The target is a DUF4296 domain-containing protein from Bacteroidota.

Target sequence: MHNSIKQFALFVLLTSALLGACKKEQTIVFGVNNMGISEDKSNKTKKKNGAEYISILYTNLYQKAISPNQLYKTQNVLYSIGDQDVANEMLLSNYFNTGSIIMPSNAIMRSDIDAFVVNTFKRFYLRYPSEGEKAFLKQYISKSNAVSVEMVYTAFATSKEYQYY

Starting minibinder sequence: QEEILKKFKKAVEYFDERLKNPGAFKSKEEIKPAARKLFSFFNKPGLFPDEPFKEEREKGKKVLSGFMDLLL

Predicted complex (target, then binder):
């Protein structure tokens, strides 16, 4: 009898710790990527190739077409990296750092988080969020002053759904 | 943790200093592992969303941006 009670208490302690760790990581890291966003809710079935990704992303962020010369150079750089996740993070960091991206300020985002979330889904995914997706991202933004428009846009642009069109 | 963040800060400072002299990178093959090293810290997101680490994340993104400029 004593061992059964101690084993149960240890099991509860271990499972609580694991759940807490997983929940924290999932909440912070994979808010968009791991929210259970279903690609079944979109008609996206074709993976963007490297040129398509760059062209679509550039047009999305700058609202103008990337030049053929810049597309060629950018393609070659991203191909040379080899790891798509590393390459995309570098590219996005470069676009955000060099400026002229058409985006709301952090203050505008926080003045109406609901509208920001809806507009961000429409901008990157070309769809409305589900109520669960909207609630999750609103809570994520509301709980931390460290979350910026750049961070949210980076998460969308590097998400699995964004890799398809 | 704090030790991982200290290593990240040192890596960012090191590559930021090297970016002040672009000729210090002899080839594109030097930049690729540096980018992968910095990205490995981004792949630990429990380290970055919170206020104490926002500045380090922003500096790291500026370094990645500089690597992109050198490769273009």
């Amino acid at each position: 009898m004593h061992n059964s009670i101690k084993q149960f208490a240890l099991f509860v302690l271990l499972t609580s710790a694991l759940l807490g760790a997983c929940k924290k990581e999932q909440t912070i890291v994979f808010g968009v990527n791991n929210m259970g966003i279903s690609e079944d809710k979109s008609n996206k079935t074709k993976k963007k190739n490297g040129a398509e990704y760059i062209s679509i992303l550039y047009t999305n962020l700058y609202q103008k077409a990337i030049s053929p010369n810049q597309l060629y150079k950018t393609q070659n750089v991203l191909y040379s990296i080899g790891d798509q996740d590393v390459a995309n993070e570098m590219l996005l960091s470069n676009y955000f750092n060099t400026g002229s991206i058409i985006m709301p300020s952090n203050a505008i985002m926080r003045s109406d988080i609901d509208a920001f979330v809806v507009n961000t889904f429409k901008r990157f995914y070309l769809r409305y969020p589900s109520e669960g997706e909207k609630a999750f991202l609103k809570q994520y933004i509301s709980k931390s002053n460290a979350v910026s428009v750049e961070m949210v846009y980076t998460a969308f642009a590097t998400s699995k759904e964004y890799q398809y069109y | 943790q704090e030790e991982i963040l200290k290593k990240f800060k040192k890596a960012v400072e090191y590559f930021d200093e090297r970016l002040k002299n672009p000729g210090a990178f002899k080839s594109k093959e030097e930049i690729k592992p540096a980018a992968r090293k910095l990205f490995s810290f981004f792949n630990k997101p429990g380290l970055f969303p919170d206020e104490p680490f926002k500045e380090e994340r922003e500096k790291g993104k500026k370094v990645l941006s500089g690597f992109m400029d050198l490769l273009l």

Every structure and binding effect described here is predicted by computation, not measured.

Is binding to the target enhanced by K32N+L71M? No, it is predicted to be greatly diminished. Lys32, in the binder's second helix, hydrogen-bonds to the backbone of target Ser80 and rests against Ile81, while Leu71, in the third helix, meets target Val77. Asparagine may be too short for that bond, and methionine is more flexible than leucine. The variant has no reliable placement, so the starting sequence remains the working design.

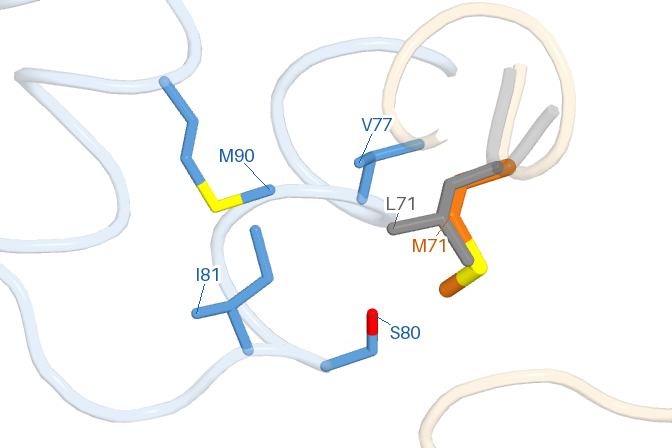
L71M near Val77, Ser80, Ile81 and Met90, with the old side chain gray, the new one orange and target residues blue. In every panel, a dashed line is a polar contact in that particular model; the text goes by what most predictions agree on, which may be fewer bonds.

Does F39V+L71A give tighter, looser or the same binding? Much looser, by prediction. Binder Phe39, in the second helix, lies across target Asp85, Val86 and Glu89. Shrinking both it and Leu71 probably removes buried nonpolar surface, though their shares of the loss cannot be separated.

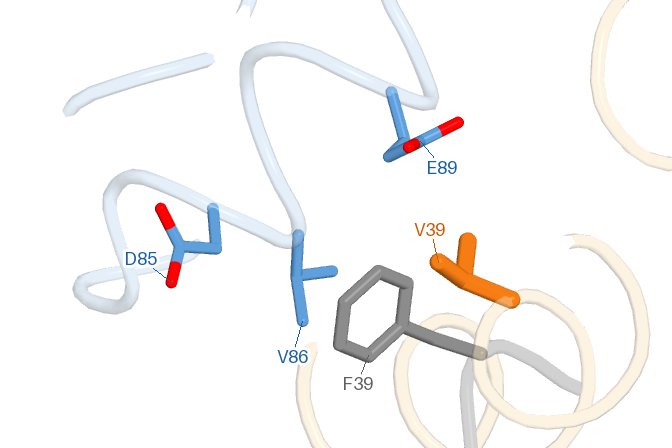
F39V beside target Asp85, Val86 and Glu89.

Would D50Y+S65D be worth keeping? No, modelled binding declines steeply. The binder's loop residue Asp50 only grazes target Ala146, but Ser65, in the third helix, hydrogen-bonds to target Asn94 and Asn97. Aspartate brings a charge and cannot donate a hydrogen bond as the hydroxyl does, making it the likelier cause.

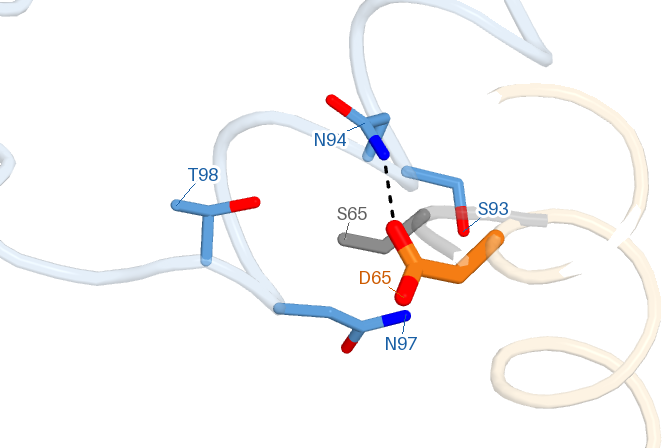
S65D beside target Ser93, Asn94 and Asn97.

How does L71M rate alone? Very harmful to predicted binding. This mutation is enough to unsettle the complex, so the first round says little about K32N. Methionine is still hydrophobic, which suggests that the contact with target Val77 depends on leucine's branched shape.

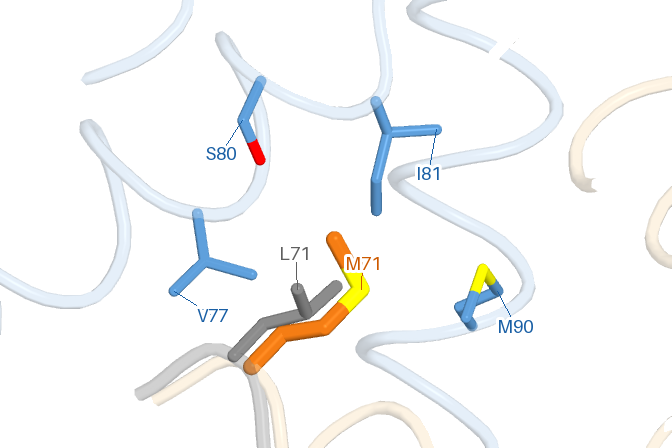
L71M near target Val77, Ser80, Ile81 and Met90.

Is binding enhanced by M68T? No, the prediction is far weaker binding. Met68 reaches from the binder's third helix into a largely hydrophobic patch formed by target Val77, Leu78, Met90 and Asn94. Short, polar threonine probably leaves that space unfilled.

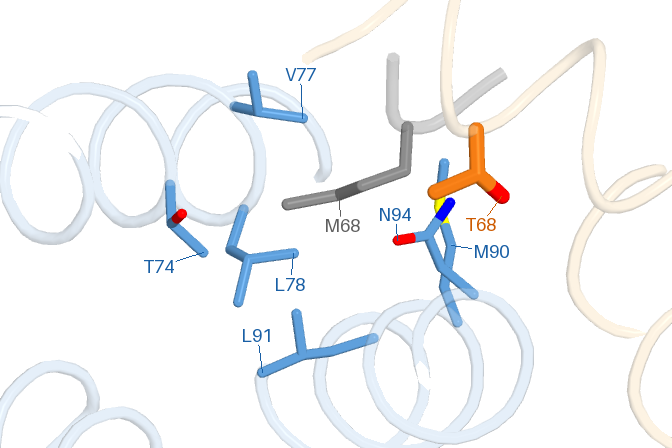
M68T among target Val77, Leu78, Met90 and Asn94.

What is the verdict on E51W+K61L: tighter, looser or the same? Far looser, as computed. Binder Glu51 sits in a loop without lasting target contact, whereas Lys61, in the third helix, forms salt bridges with target Glu89 and Glu150 and a hydrogen bond to Ser93. Leucine can make none of these, a plausible explanation, although the tryptophan may also contribute.

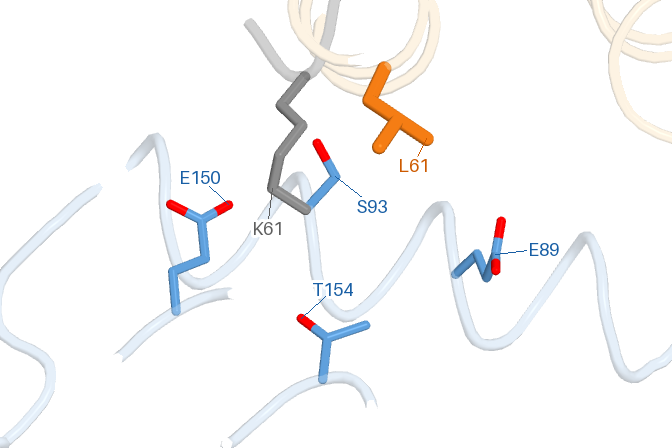
K61L beside target Glu89, Ser93 and Glu150.

If A35I+S65T were adopted, would binding benefit? No, it is expected to decline sharply. Ala35, in the binder's second helix, touches target Met90, and isoleucine may crowd it. Threonine keeps the hydroxyl that Ser65 offers target Asn94 and Asn97 but adds a methyl group. Both new residues also branch close to the backbone, which suits helices less well, so either could be responsible.

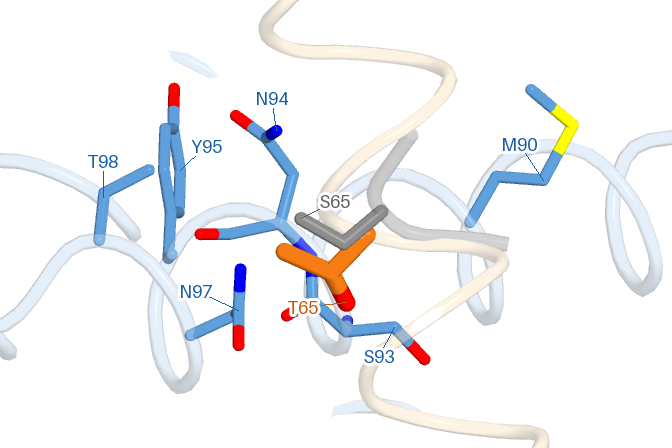
S65T, laid onto the earlier design's pose, near target Ser93, Asn94 and Asn97.

How should M68E be rated? Strongly harmful, the prediction says. Glutamate has nearly methionine's reach but would bury a charge beside target Val77, Leu78 and Met90. Length alone does not seem to satisfy this patch.

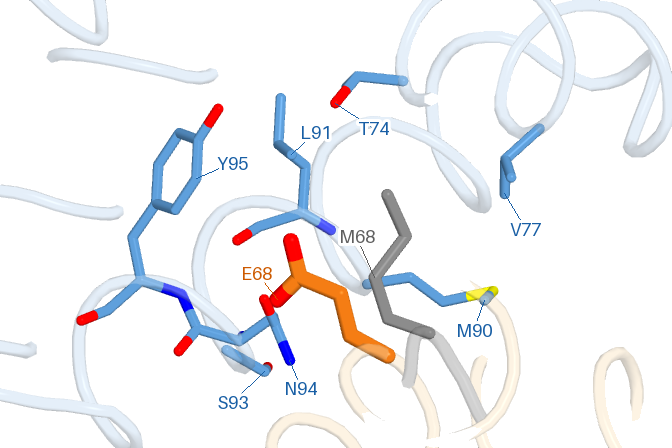
M68E, laid onto the earlier design's pose, near target Val77, Met90 and Leu91.

Does K62E+L64A enhance binding? No, modelled binding is severely diminished. Both lie in the binder's third helix, where Lys62 just brushes target Asn97 and Leu64 leans on target Met90. Alanine probably opens a gap over Met90, and the charge reversal, not far from the target's glutamates, may add to the cost.

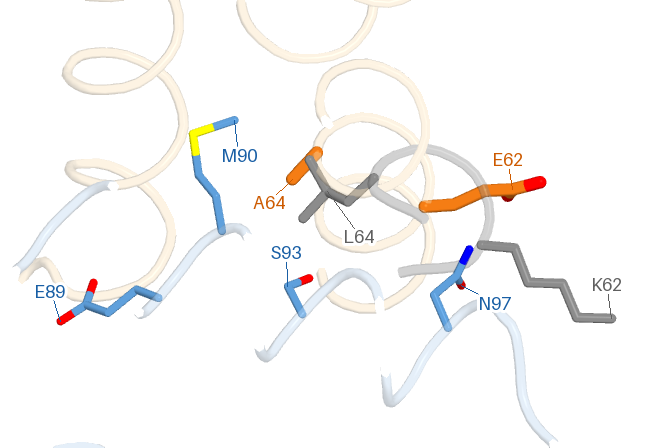
L64A and K62E near target Glu89, Met90, Ser93 and Asn97.

Is binding tighter, looser or the same with S65Q+M68Y? Much looser, in the prediction. Binder Ser65 and Met68 both meet target Asn94, and enlarging them together may overcrowd that spot. With no dependable bound structure, neither can be singled out.

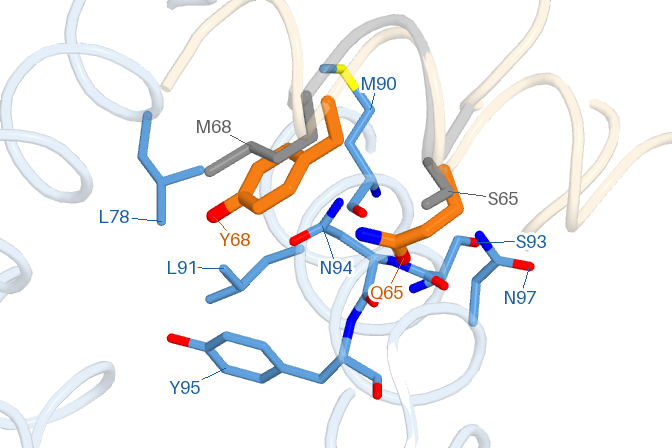
M68Y and S65Q, laid onto the earlier design's pose, near target Met90, Asn94 and Asn97.

Would R36K be worth keeping? Yes, predicted binding improves. Arg36, in the binder's second helix, touches target Val86 and hydrogen-bonds to the backbone of Ile81. Lysine keeps the Val86 contact but loses the bond, and the binder shifts position. The slimmer side chain may allow a better seating, though the contacts do not explain the gain. R36K joins the working design.

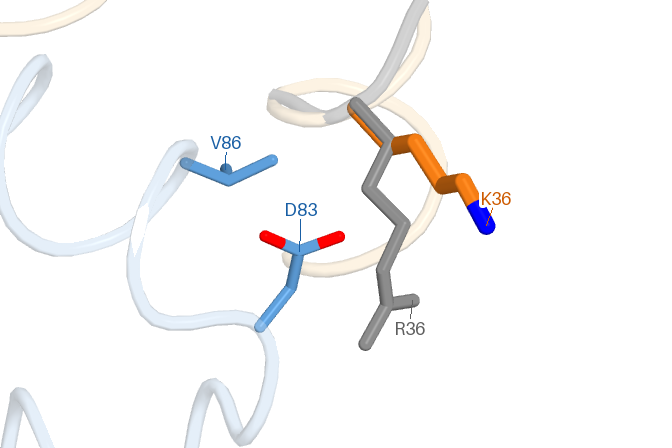
R36K, with the old binder laid onto the new pose, near target Asp83 and Val86.

How does A11P+K62R rate? Very harmful, according to the computation. Arginine skims target Asn97 just as Lys62 does. Ala11 has no steady target contact, but proline there could distort the binder's first helix. The binder moves: its Pro49 leaves target Met151 and its Lys54 leaves Ala146, while its Arg57 reaches Met151.

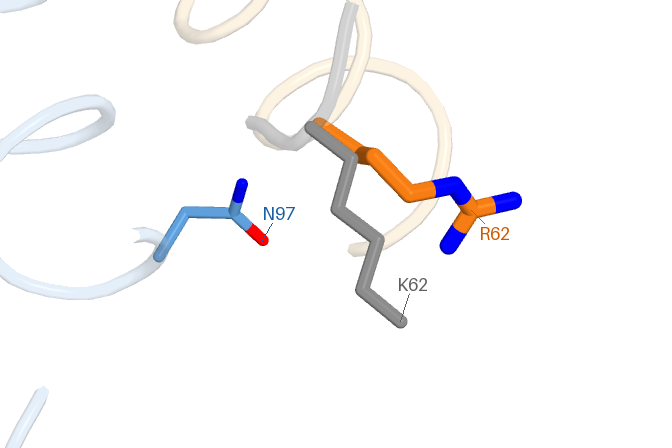
K62R beside target Asn97.

Is binding enhanced by A11W+M68Y? No, it is predicted to be diminished. Binder Tyr68 keeps Met68's contacts with target Val77, Met90 and Asn94, trades Leu78 for Leu91, and hydrogen-bonds to Thr74. In the shifted complex, binder Arg57 gains a salt bridge with target Glu150 and touches Phe30 and Met151. These contacts do not explain the decline, which might come from burying the hydroxyl or from bulky Trp11, away from the interface.

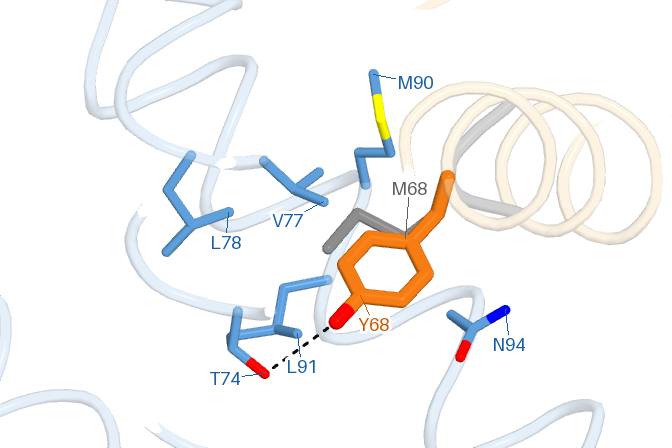
M68Y among target Thr74, Val77, Met90, Leu91 and Asn94.

Does P33D+E55K make binding tighter, looser or the same? Tighter, by prediction. Neither position, in the binder's second and third helices respectively, holds a steady target contact before or after. Yet the binder resettles, and its Lys36 now touches target Ile81 and hydrogen-bonds to that residue's backbone. The effect is presumably indirect, through helix geometry or surface charge, and both mutations enter the working design with the credit undivided.

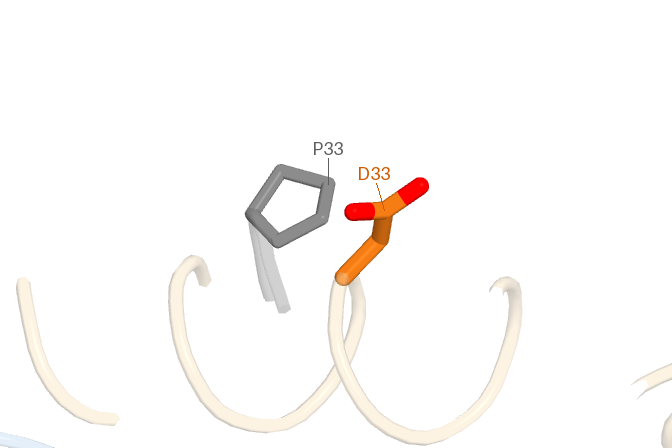
P33D, with no target residue close enough to be drawn.

If L47H+L71G were adopted, would they be worth keeping? No, computed binding falls steeply. Binder Leu47 is in a loop with no persistent target contact, while Leu71 now covers both target Val77 and Met90. Glycine removes that side chain and favors helices poorly. Given the earlier sensitivity at position 71, it is the stronger suspect.

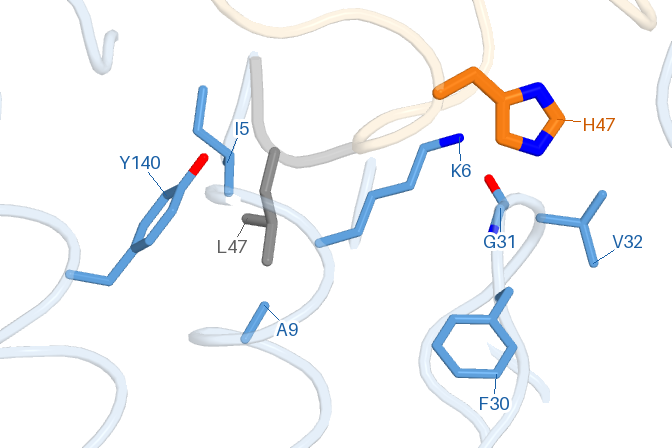
L47H, laid onto the earlier design's pose, near target Phe30, Val32 and Tyr140.

How would you rate K32F+K36R? Highly harmful to expected binding. Binder Lys32 lies along target Ser80 and Ile81, and Lys36 engages Ile81 and Val86. Returning to arginine undoes an earlier gain, but the starting design docks with Arg36 and this variant finds no convincing placement. That points toward Phe32, a rigid ring replacing a flexible, charged chain, without isolating it.

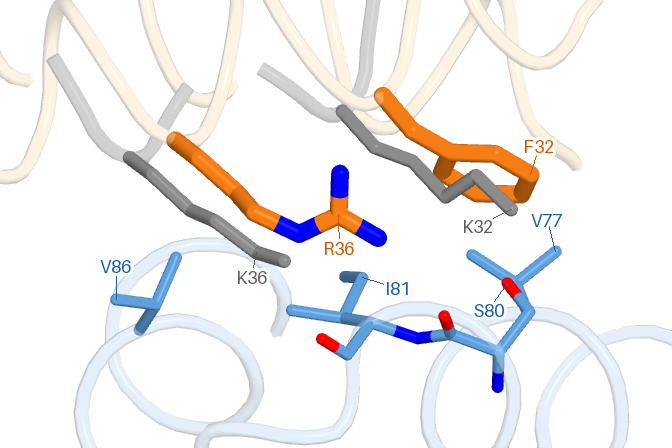
K32F and K36R, laid onto the earlier design's pose, near target Ser80, Ile81 and Val86.

Is binding enhanced by P45T+M68F? Yes, it is predicted to be enhanced. Binder Phe68 retains contact with target Val77, Met90 and Asn94, gives up Leu78, and adds Thr74 and Leu91. It sits much as tyrosine does but has no hydroxyl to bury. Thr45, in the second helix, has no steady target contact, like the proline it replaces, but may relax the adjoining loop. As the binder shifts, its Leu47 reaches target Ala155, its Phe48 reaches Val147, and its Lys32 hydrogen-bonds to the Ser80 backbone again. Either mutation could drive the gain, and both are kept.

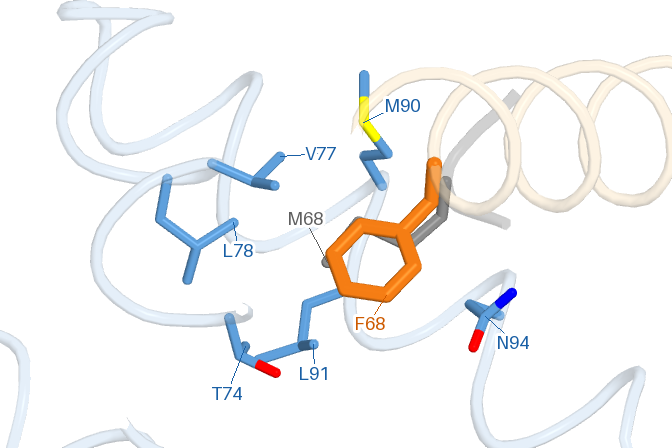
M68F among target Thr74, Val77, Met90, Leu91 and Asn94.

The best design overall carries P33D+R36K+P45T+E55K+M68F, and its predicted binding is far better than the starting design's.

Final sequence: QEEILKKFKKAVEYFDERLKNPGAFKSKEEIKDAAKKLFSFFNKTGLFPDEPFKKEREKGKKVLSGFFDLLL

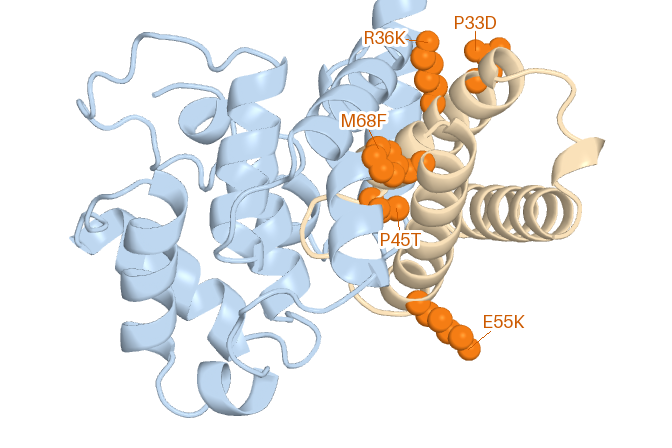
The final complex, with the target pale blue, the binder pale orange and side chains that differ from the start as orange spheres.

For this target, the predictions favor a hydrophobic core from the binder's third helix over target Val77 and Met90: Leu64, a large nonpolar residue such as phenylalanine at 68, and leucine at 71. Beside it they favor small Ser65 and Asp69 hydrogen-bonding to target Asn94, and positive Arg57 and Lys61 facing target Glu89 and Glu150. The favored second helix offers Lys32 and Lys36 to the target backbone at Ser80 and Ile81, with Phe39 and Phe42 against target Glu89. Binder Leu47, Phe48 and Pro49 add a nonpolar patch around target Met151 and Ala155.

The clearest things to avoid, each predicted to be damaging alone, are threonine or glutamate at binder position 68 and methionine at 71. Paired mutations also caution, less firmly, against enlarging Ser65, shrinking Phe39 or Leu64, removing the charge of Lys61, replacing Lys32, and putting proline in the first helix.